Target, a DinB family protein from Lacibacter (possibly a single domain of it): MQQLTALLDQLTAEQYQQPSAYLSGSTIGQHTRHIIELYQCLLNGYDQQSVCYDDRKRDVRIETDILLAKDFLHDISCNISKENIDLQLTGTYDQTAKEQLHIATNYYRELLYNYEHSIHHMALIRVGIKEVSTAVVADDFGIASSTIRHREQCAQ

Starting design, an 85-residue minibinder: GDLLEEADRMFDLIDKYIDKFPDYADILYQFMESMKRYKKAYKENPEFSLAFREYLREMVNEAAQFLQVLGKENGIDYEFPTFPQ

In silico complex, binder last:
């Protein structure tokens, strides 16, 4: 969350919304919105012990309002440290099934999935940002700490 | 091809290109390790297999998108699969 917020601090509203040819016409704002909405879906489902990513709240303002995006990233960071609890994951995971499925999961498993999802979208942002801005990107932007630790261990 | 075969194809593609993009080697390694983890989870957990299948599908698609993005940045046209939902 902090790396993404630091990048957003360097962007204008125009750059945040600028279509990127590298990203097949998508914007940094659209990738940021995707990260935020998935995390919000998990956090909003925590007290109900039920998460459905297909039903996540969509808020198009996030991809156009960089201050709102930073506020939501801050709120996620403030609320992400929670006890591991059992959750029910729901959704239609197979087009042929036609019924909503209910799958046992837990908060830490879904948190790990959200983290990997966010890191992958940040990797896409890392390439797209070169097209629209001169923003300075940390050397580890879009790279998980576990990936860096593994490389350093192998280099020893 | 099925999802497991497409994941293996993405492993092969990443291995082929990782040395050509040294500035992105850590990111490419990270995509590969994510797909390996979810492929293993999918194969070993029949109760949760549908959820892990969809997680793996998303990871394969994200890896394919990233390779396509690298191709566009470097003037190389790659055709990488995306899986239908």
């Amino acid at each position: 969350m902090q790396q993404l917020t630091a990048l957003l601090d360097q962007l204008t509203a125009e750059q945040y919304q600028q279509p990127s040819a590298y990203l097949s016409g998508s914007t940094i704002g659209q990738h940021t919105r995707h990260i935020i909405e998935l995390y919000q879906c998990l956090l909003n489902g925590y007290d109900q012990q039920s998460v459905c990513y297909d039903d996540r709240k969509r808020d198009v303002r996030i991809e156009t309002d960089i201050l709102l995006a930073k506020d939501f990233l801050h709120d996620i960071s403030c609320n992400i440290s929670k006890e591991n609890i059992d959750l029910q994951l729901t959704g239609t995971y197979d087009q042929t099934a036609k019924e909503q499925l209910h799958i046992a999961t837990n908060y830490y498993r879904e948190l790990l999935y959200n983290y990997e999802h966010s890191i992958h979208h940040m990797a896409l942002i890392r390439v797209g940002i070169k097209e629209v801005s001169t923003a300075v990107v940390a050397d580890d932007f879009g790279i998980a700490s576990s990936t860096i630790r593994h490389r350093e261990q192998c280099a020893q | 091809g099925d999802l497991l075969e497409e994941a293996d194809r993405m492993f092969d593609l990443i291995d082929k290109y990782i040395d050509k993009f040294p500035d992105y080697a850590d990111i490419l390694y990270q995509f590969m390790e994510s797909m390996k983890r979810y492929k293993k989870a999918y194969k070993e957990n029949p109760e949760f297999s549908l959820a892990f299948r969809e997680y793996l599908r998303e990871m394969v698609n994200e890896a394919a998108q990233f390779l396509q993005v690298l191709g566009k940045e470097n003037g190389i046209d790659y055709e990488f699969p995306t899986f239908p939902q």

The site centred on a helical stretch of the target from R109 to K130, flanked by strand residues such as L89 and I103, loops carrying Y22, Y93 and I143, and helical T147, H150 and R151. The binder engaged it mainly through helices 2 and 3. All structures and binding outcomes described here were computed, and none was measured. Each step modified the current lead, initially the starting design.

In step 1, E62D made the predicted interaction with the target weaker than that of the current lead. Binder E62, in helix 3, lay against target H120 and hydrogen-bonded to it, and the shorter aspartate did the same. The cost may have been indirect, since binder Y29 lost its hydrogen bond to target H150 and binder K72 its packing against target Y22. E62 was retained.

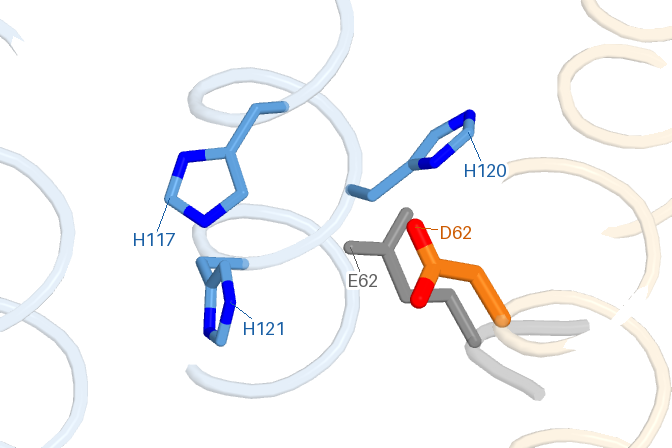
Binder E62D beside target H117, H120 and H121, with the old side chain in gray, the new one in orange and target residues in blue. Here and below, any dashes link polar atoms that lie close in one sampled model; only those that persist from model to model count as bonds in the text.

Under E73F, in step 2, predicted affinity went down. In helix 3, binder E73 rested against target Y22 and V127 and formed a salt bridge with target K130. Phenylalanine preserved the packing but could not pair with the lysine, which suggested that charge mattered here. The substitution was dropped.

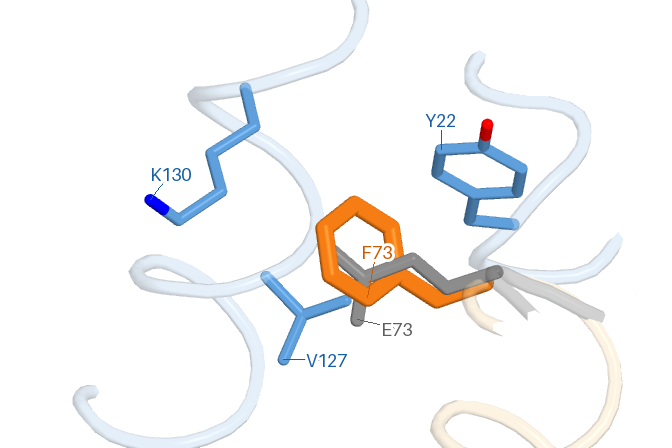
Binder E73F with target Y22, V127 and K130.

Taken on its own, Q68E appeared binding-neutral in the prediction for step 3. Binder Q68, in helix 3, had no consistent contact with the target, and glutamate only grazed target S24. Binder S34 lost its hydrogen bond to target E116 without evident net cost. The lead was unchanged.

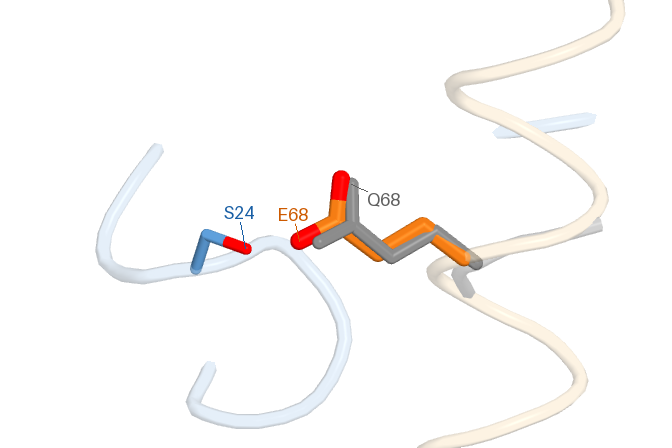
Binder Q68E with target S24.

Benchmarked against the current lead in step 4, the D26H/R37W variant ranked far lower for predicted binding and was discarded. In helix 2, binder D26 had packed against target I143 and R151 and paired with the charge of the latter, while binder R37 had formed a salt bridge with target E116. The variant could not be placed reliably on the target. Removing these charges was a plausible cause, as was the bulk of tryptophan, but the effects were not separated.

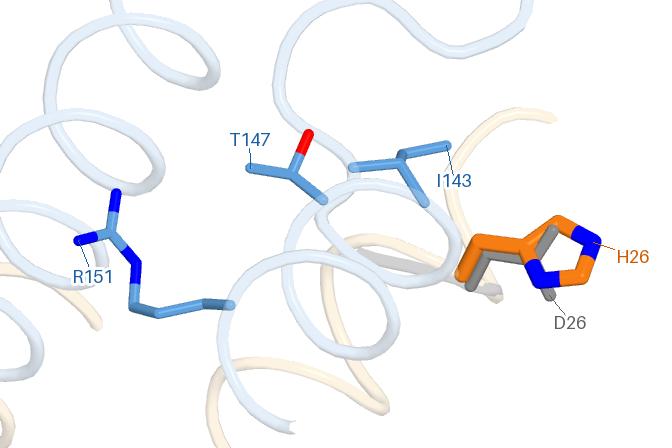
Binder D26H with target I143, T147 and R151.

E62H and Q65D, when placed in the current lead in step 5, shifted modelled binding unfavorably. In helix 3, binder H62 lay against target H117 and H120 but lacked the glutamate's hydrogen bond to the latter. Binder Q65 had packed against target L124, which the shorter, charged aspartate scarcely reached, and binder S34 lost its hydrogen bond to target E116. Either substitution could have been responsible, and neither was kept.

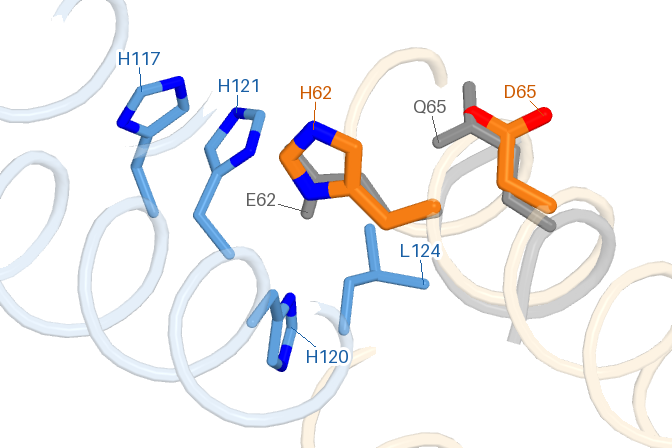
Binder E62H and Q65D with target H117, H120, H121 and L124.

In step 6, L70K with K72R greatly weakened the predicted association relative to the current lead. In helix 3, binder L70 had only brushed target V127, whereas binder K72 had leaned on target Y22 and hydrogen-bonded to target S24. No dependable arrangement of the complex emerged. Replacing leucine with a charged residue may have disturbed the binder's own packing, although a contribution from arginine could not be excluded. The pair was rejected.

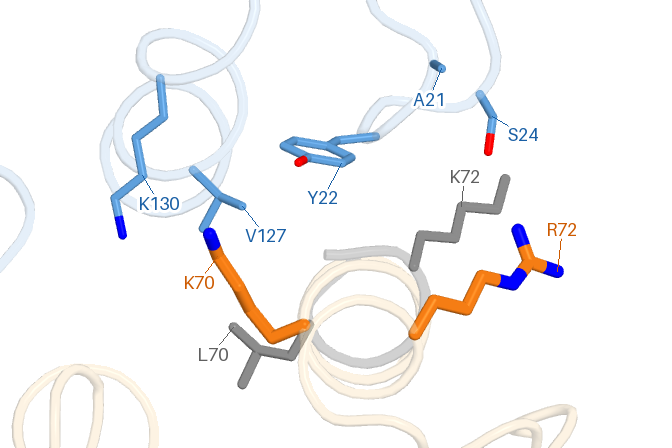
Binder L70K and K72R, superimposed on the earlier design's pose, with target A21, Y22, S24, V127 and K130.

Relative to the current lead, I27H made the computed interaction neither stronger nor weaker in step 7. Binder I27, in helix 2, contacted target A123 and I143. Histidine kept these partners, reached target R126 and G142, and hydrogen-bonded to the backbone of target F141, while binder Y24 also met target R126. These gains may have been offset by loss of the hydrogen bond from binder Y29 to target H150 and of packing between binder F66 and target V127. I27 stayed.

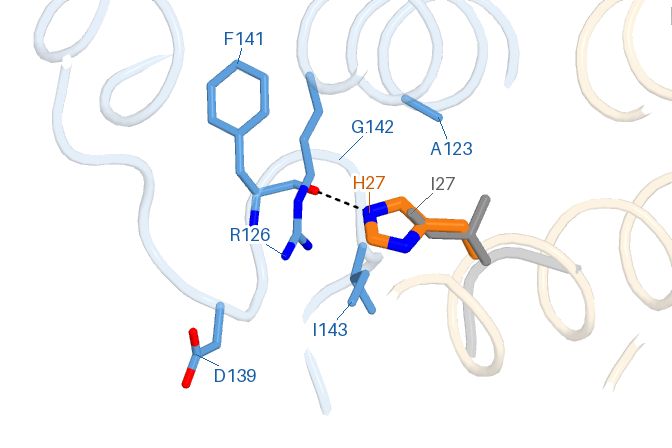
Binder I27H with target A123, R126, F141, G142 and I143.

Under V69A, in step 8, predicted affinity went up, and the variant became the current lead. Binder V69, in helix 3, had touched target Y22, L23, L124 and V127, of which alanine retained only V127. Elsewhere, binder R53 gained a hydrogen bond to the backbone of target Y93. Alanine is smaller than valine and favors helices more strongly, so it may have let helix 3 settle more comfortably against the target.

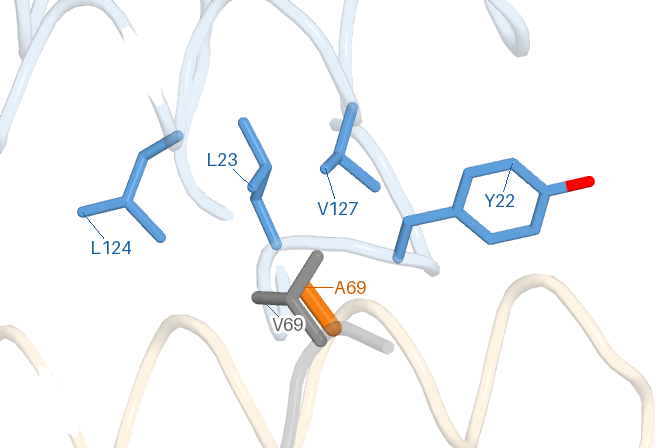
Binder V69A with target Y22, L23, L124 and V127.

Taken together in step 9, D26R and F66W appeared to disfavor predicted binding strongly and were not adopted. In the current lead, binder D26 in helix 2 contacted target I143, and binder F66 in helix 3 covered the nonpolar target residues A123, L124 and V127. The variant's placement was too uncertain to assign contacts. Repulsion between arginine and target R151, or crowding by the larger tryptophan ring, could have contributed.

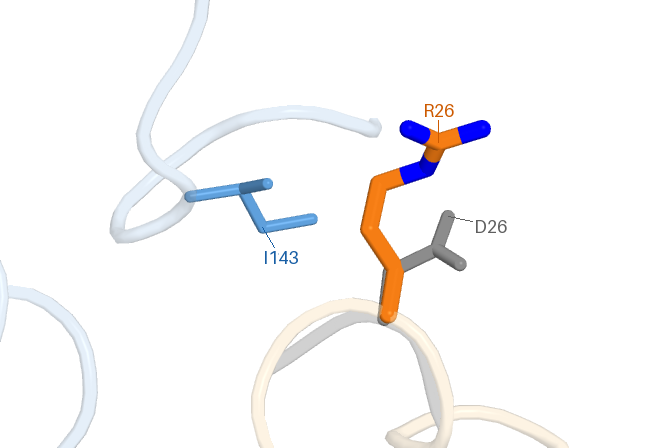
Binder D26R with target I143.

Benchmarked against the current lead, the E54I variant of step 10 ranked about equally for predicted binding. Binder E54, in helix 3, lay against target Y93, whereas isoleucine only skimmed target L89 and I103, probably burying little nonpolar surface. Binder R53 and K72 exchanged hydrogen bonds for packing at target Y93 and S24, respectively, and binder M59 lost contact with target E116. E54 was retained.

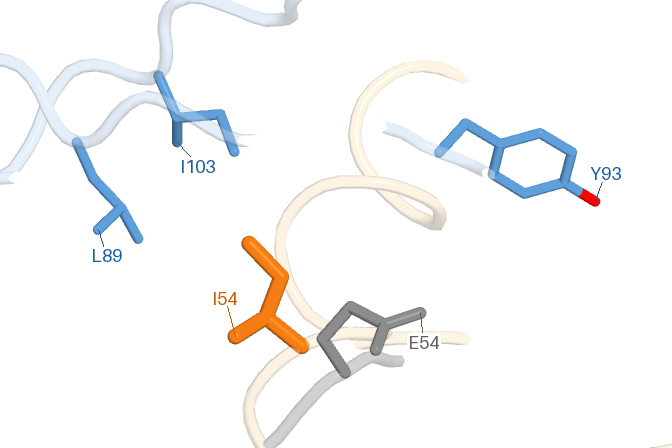
Binder E54I with target L89, Y93 and I103.

R37H, when placed in the current lead in step 11, left modelled binding about where it was. The salt bridge from binder R37, in helix 2, to target E116 gave way to a marginal contact, suggesting that this pairing was dispensable. Binder Q30 gained packing against target I119, and binder K72 lost its hydrogen bond to target S24. The substitution was not carried forward.

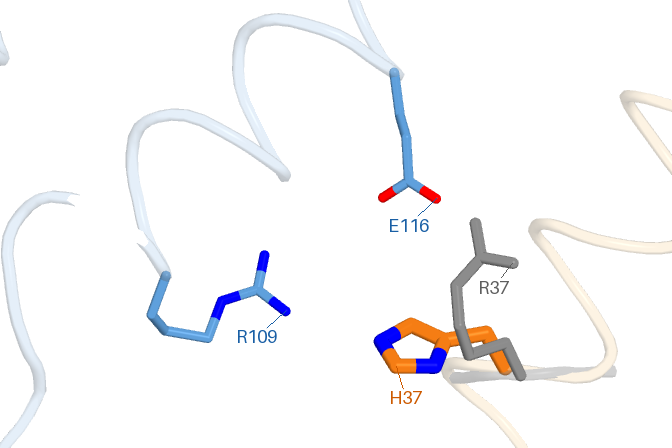
Binder R37H with target R109 and E116.

In step 12, F31V with F66Y greatly weakened the computed association relative to the current lead. Binder F31 in helix 2 had rested on target H120 and A123, adjoining the patch covered by binder F66. The variant had no trustworthy position on the target. Shrinking one aromatic side chain while adding a hydroxyl to the other may have disrupted a shared hydrophobic surface. Both phenylalanines were kept.

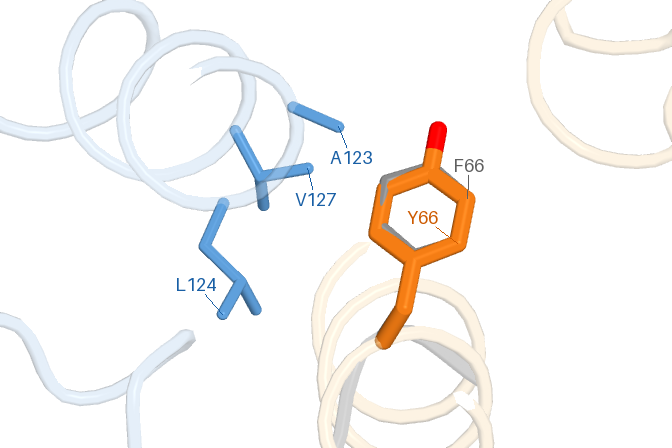
Binder F66Y with target A123, L124 and V127.

In step 13, L50Y made the predicted interaction neither stronger nor weaker than that of the current lead. Binder L50, in helix 3, contacted target L101. Tyrosine additionally reached target T92, Y93 and I103 and hydrogen-bonded to the backbone of target T92. The contacts did not explain why this broader footprint brought no benefit, and the lead was unchanged.

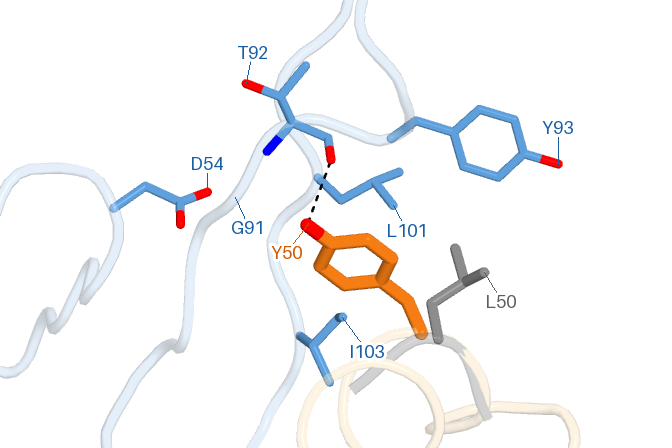
Binder L50Y with target T92, Y93, L101 and I103.

Under F21Y, in step 14, computed affinity went up, and the variant became the current lead. Neither residue at this binder loop position made persistent contact with the target, and hydrogen bonds from binder R53 to the target Y93 backbone and from binder K72 to target S24 were lost. The interface therefore offered no explanation, although an effect on the binder's own conformation was possible.

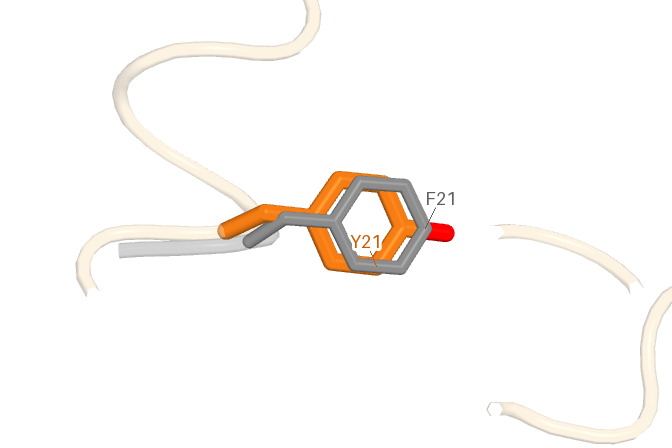
Binder F21Y, with no target residue close enough to be drawn.

Taken on its own in step 15, F66Y appeared to disfavor binding in the model and was rejected. Tyrosine covered target A123, L124 and V127 as phenylalanine had. However, binder Y24 lost its packing against target V127 and its hydrogen bond to target K130, even as binder R53 regained its bond to the target Y93 backbone. The hydroxyl was probably a poor match for this nonpolar patch. The larger decline in step 12, on an earlier lead, suggested an additional cost from F31V.

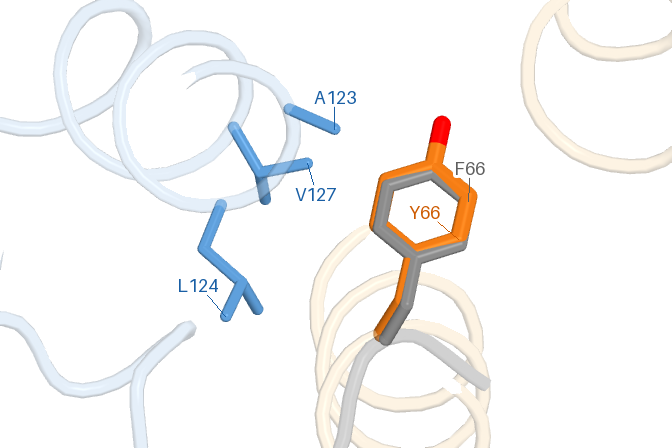
Binder F66Y beside target A123, L124 and V127.

Benchmarked against the current lead in step 16, the I27M/S34D variant ranked higher for predicted binding and replaced it. In helix 2, the longer, flexible methionine kept isoleucine's contacts with target A123 and I143 and added target R126. Binder S34 had hydrogen-bonded to target E116 and H120. Aspartate kept the bond to the histidine and packed against it, but brought a like charge near the glutamate. Binder Y38 gained contact with target Y113, binder R53 bonded to the target Y93 backbone, and binder E73 left target V127. Better packing may have outweighed the repulsion, but neither substitution could be credited alone.

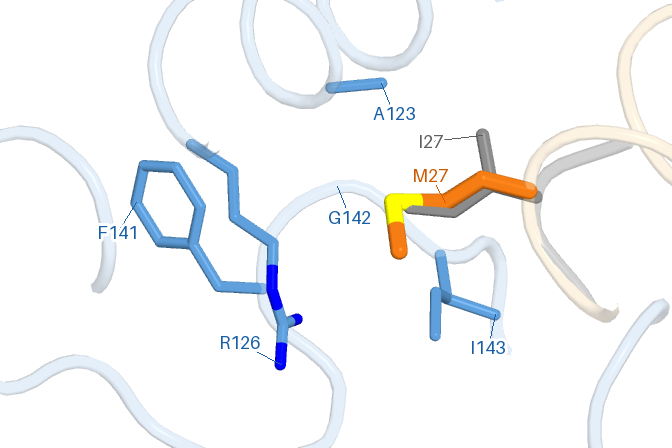
Binder I27M with target A123, R126, F141, G142 and I143.

E47Y and A69T, when placed in the current lead in step 17, shifted predicted binding very unfavorably. Binder E47, in a loop, had made only glancing contact with target I103, and binder A69 had sat against target V127. The variant's binding geometry was unresolved. Threonine is branched like valine and may have undone the benefit of alanine, but the tyrosine could also have been responsible. Neither was adopted.

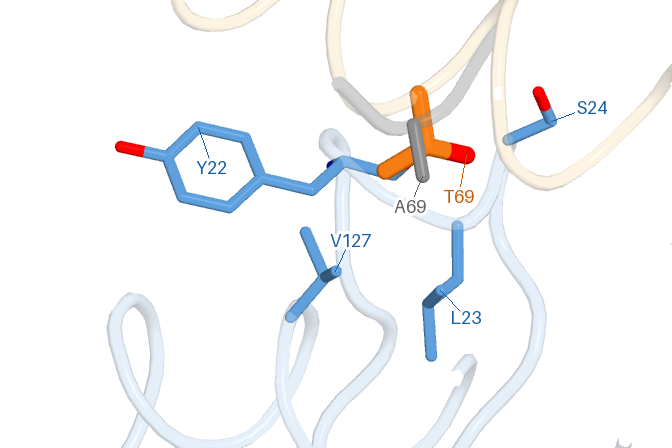
Binder A69T, superimposed on the earlier design's pose, with target Y22, L23, S24 and V127.

The best design overall carried F21Y, I27M, S34D and V69A. It ranked far above the starting design for predicted binding, and its interface was modelled with confidence.

Final design: GDLLEEADRMFDLIDKYIDKYPDYADMLYQFMEDMKRYKKAYKENPEFSLAFREYLREMVNEAAQFLQALGKENGIDYEFPTFPQ

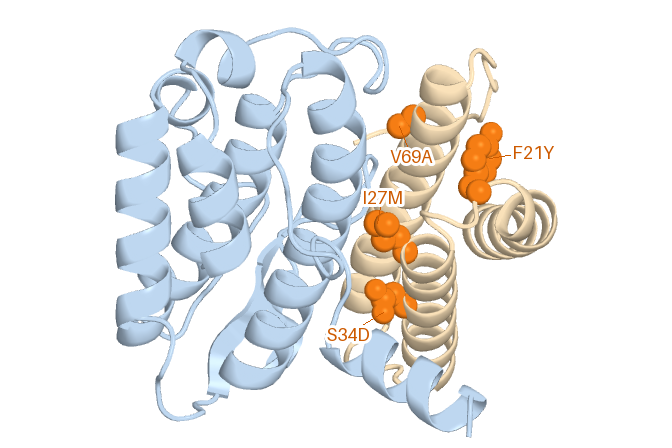
The final complex, with the target in pale blue, the binder in pale orange and side chains that differ from the start as orange spheres.

The predictions favored a binder with a hydrophobic centre: F31, M59 and F66 together covered target Y113, H120, A123, L124 and V127. Phenylalanine was preferred to tyrosine at binder position 66, and small alanine to valine at 69. Methionine at 27, reaching target R126, and aspartate at 34, meeting target H120, were favored as a pair. Tyrosine at 21 helped without a steady target contact.

Around this centre, the predictions favored glutamate at binder position 62, hydrogen-bonded to target H120, and at 73, paired with target K130. Binder D26 paired with target R151, although it was never varied alone, whereas binder R37 tolerated histidine. Other binder residues carried the modelled interface but went untested: polar Q30 bonded to target T147 and the backbone of target G142 and A144, and aromatic Y24, Y29, Y38, F48 and Y55 met target V127, H150, R109, I103 and Y113, respectively.

The predictions argued against shortening binder E62, replacing the charge of binder E73 with a nonpolar ring, or adding a hydroxyl to binder F66. Paired substitutions suggested, less certainly, avoiding loss of the acid at binder position 26, a small residue at 31, tryptophan at 66, threonine at 69 or lysine at 70. Additional contacts alone, as with I27H and L50Y, were not enough to improve predicted binding.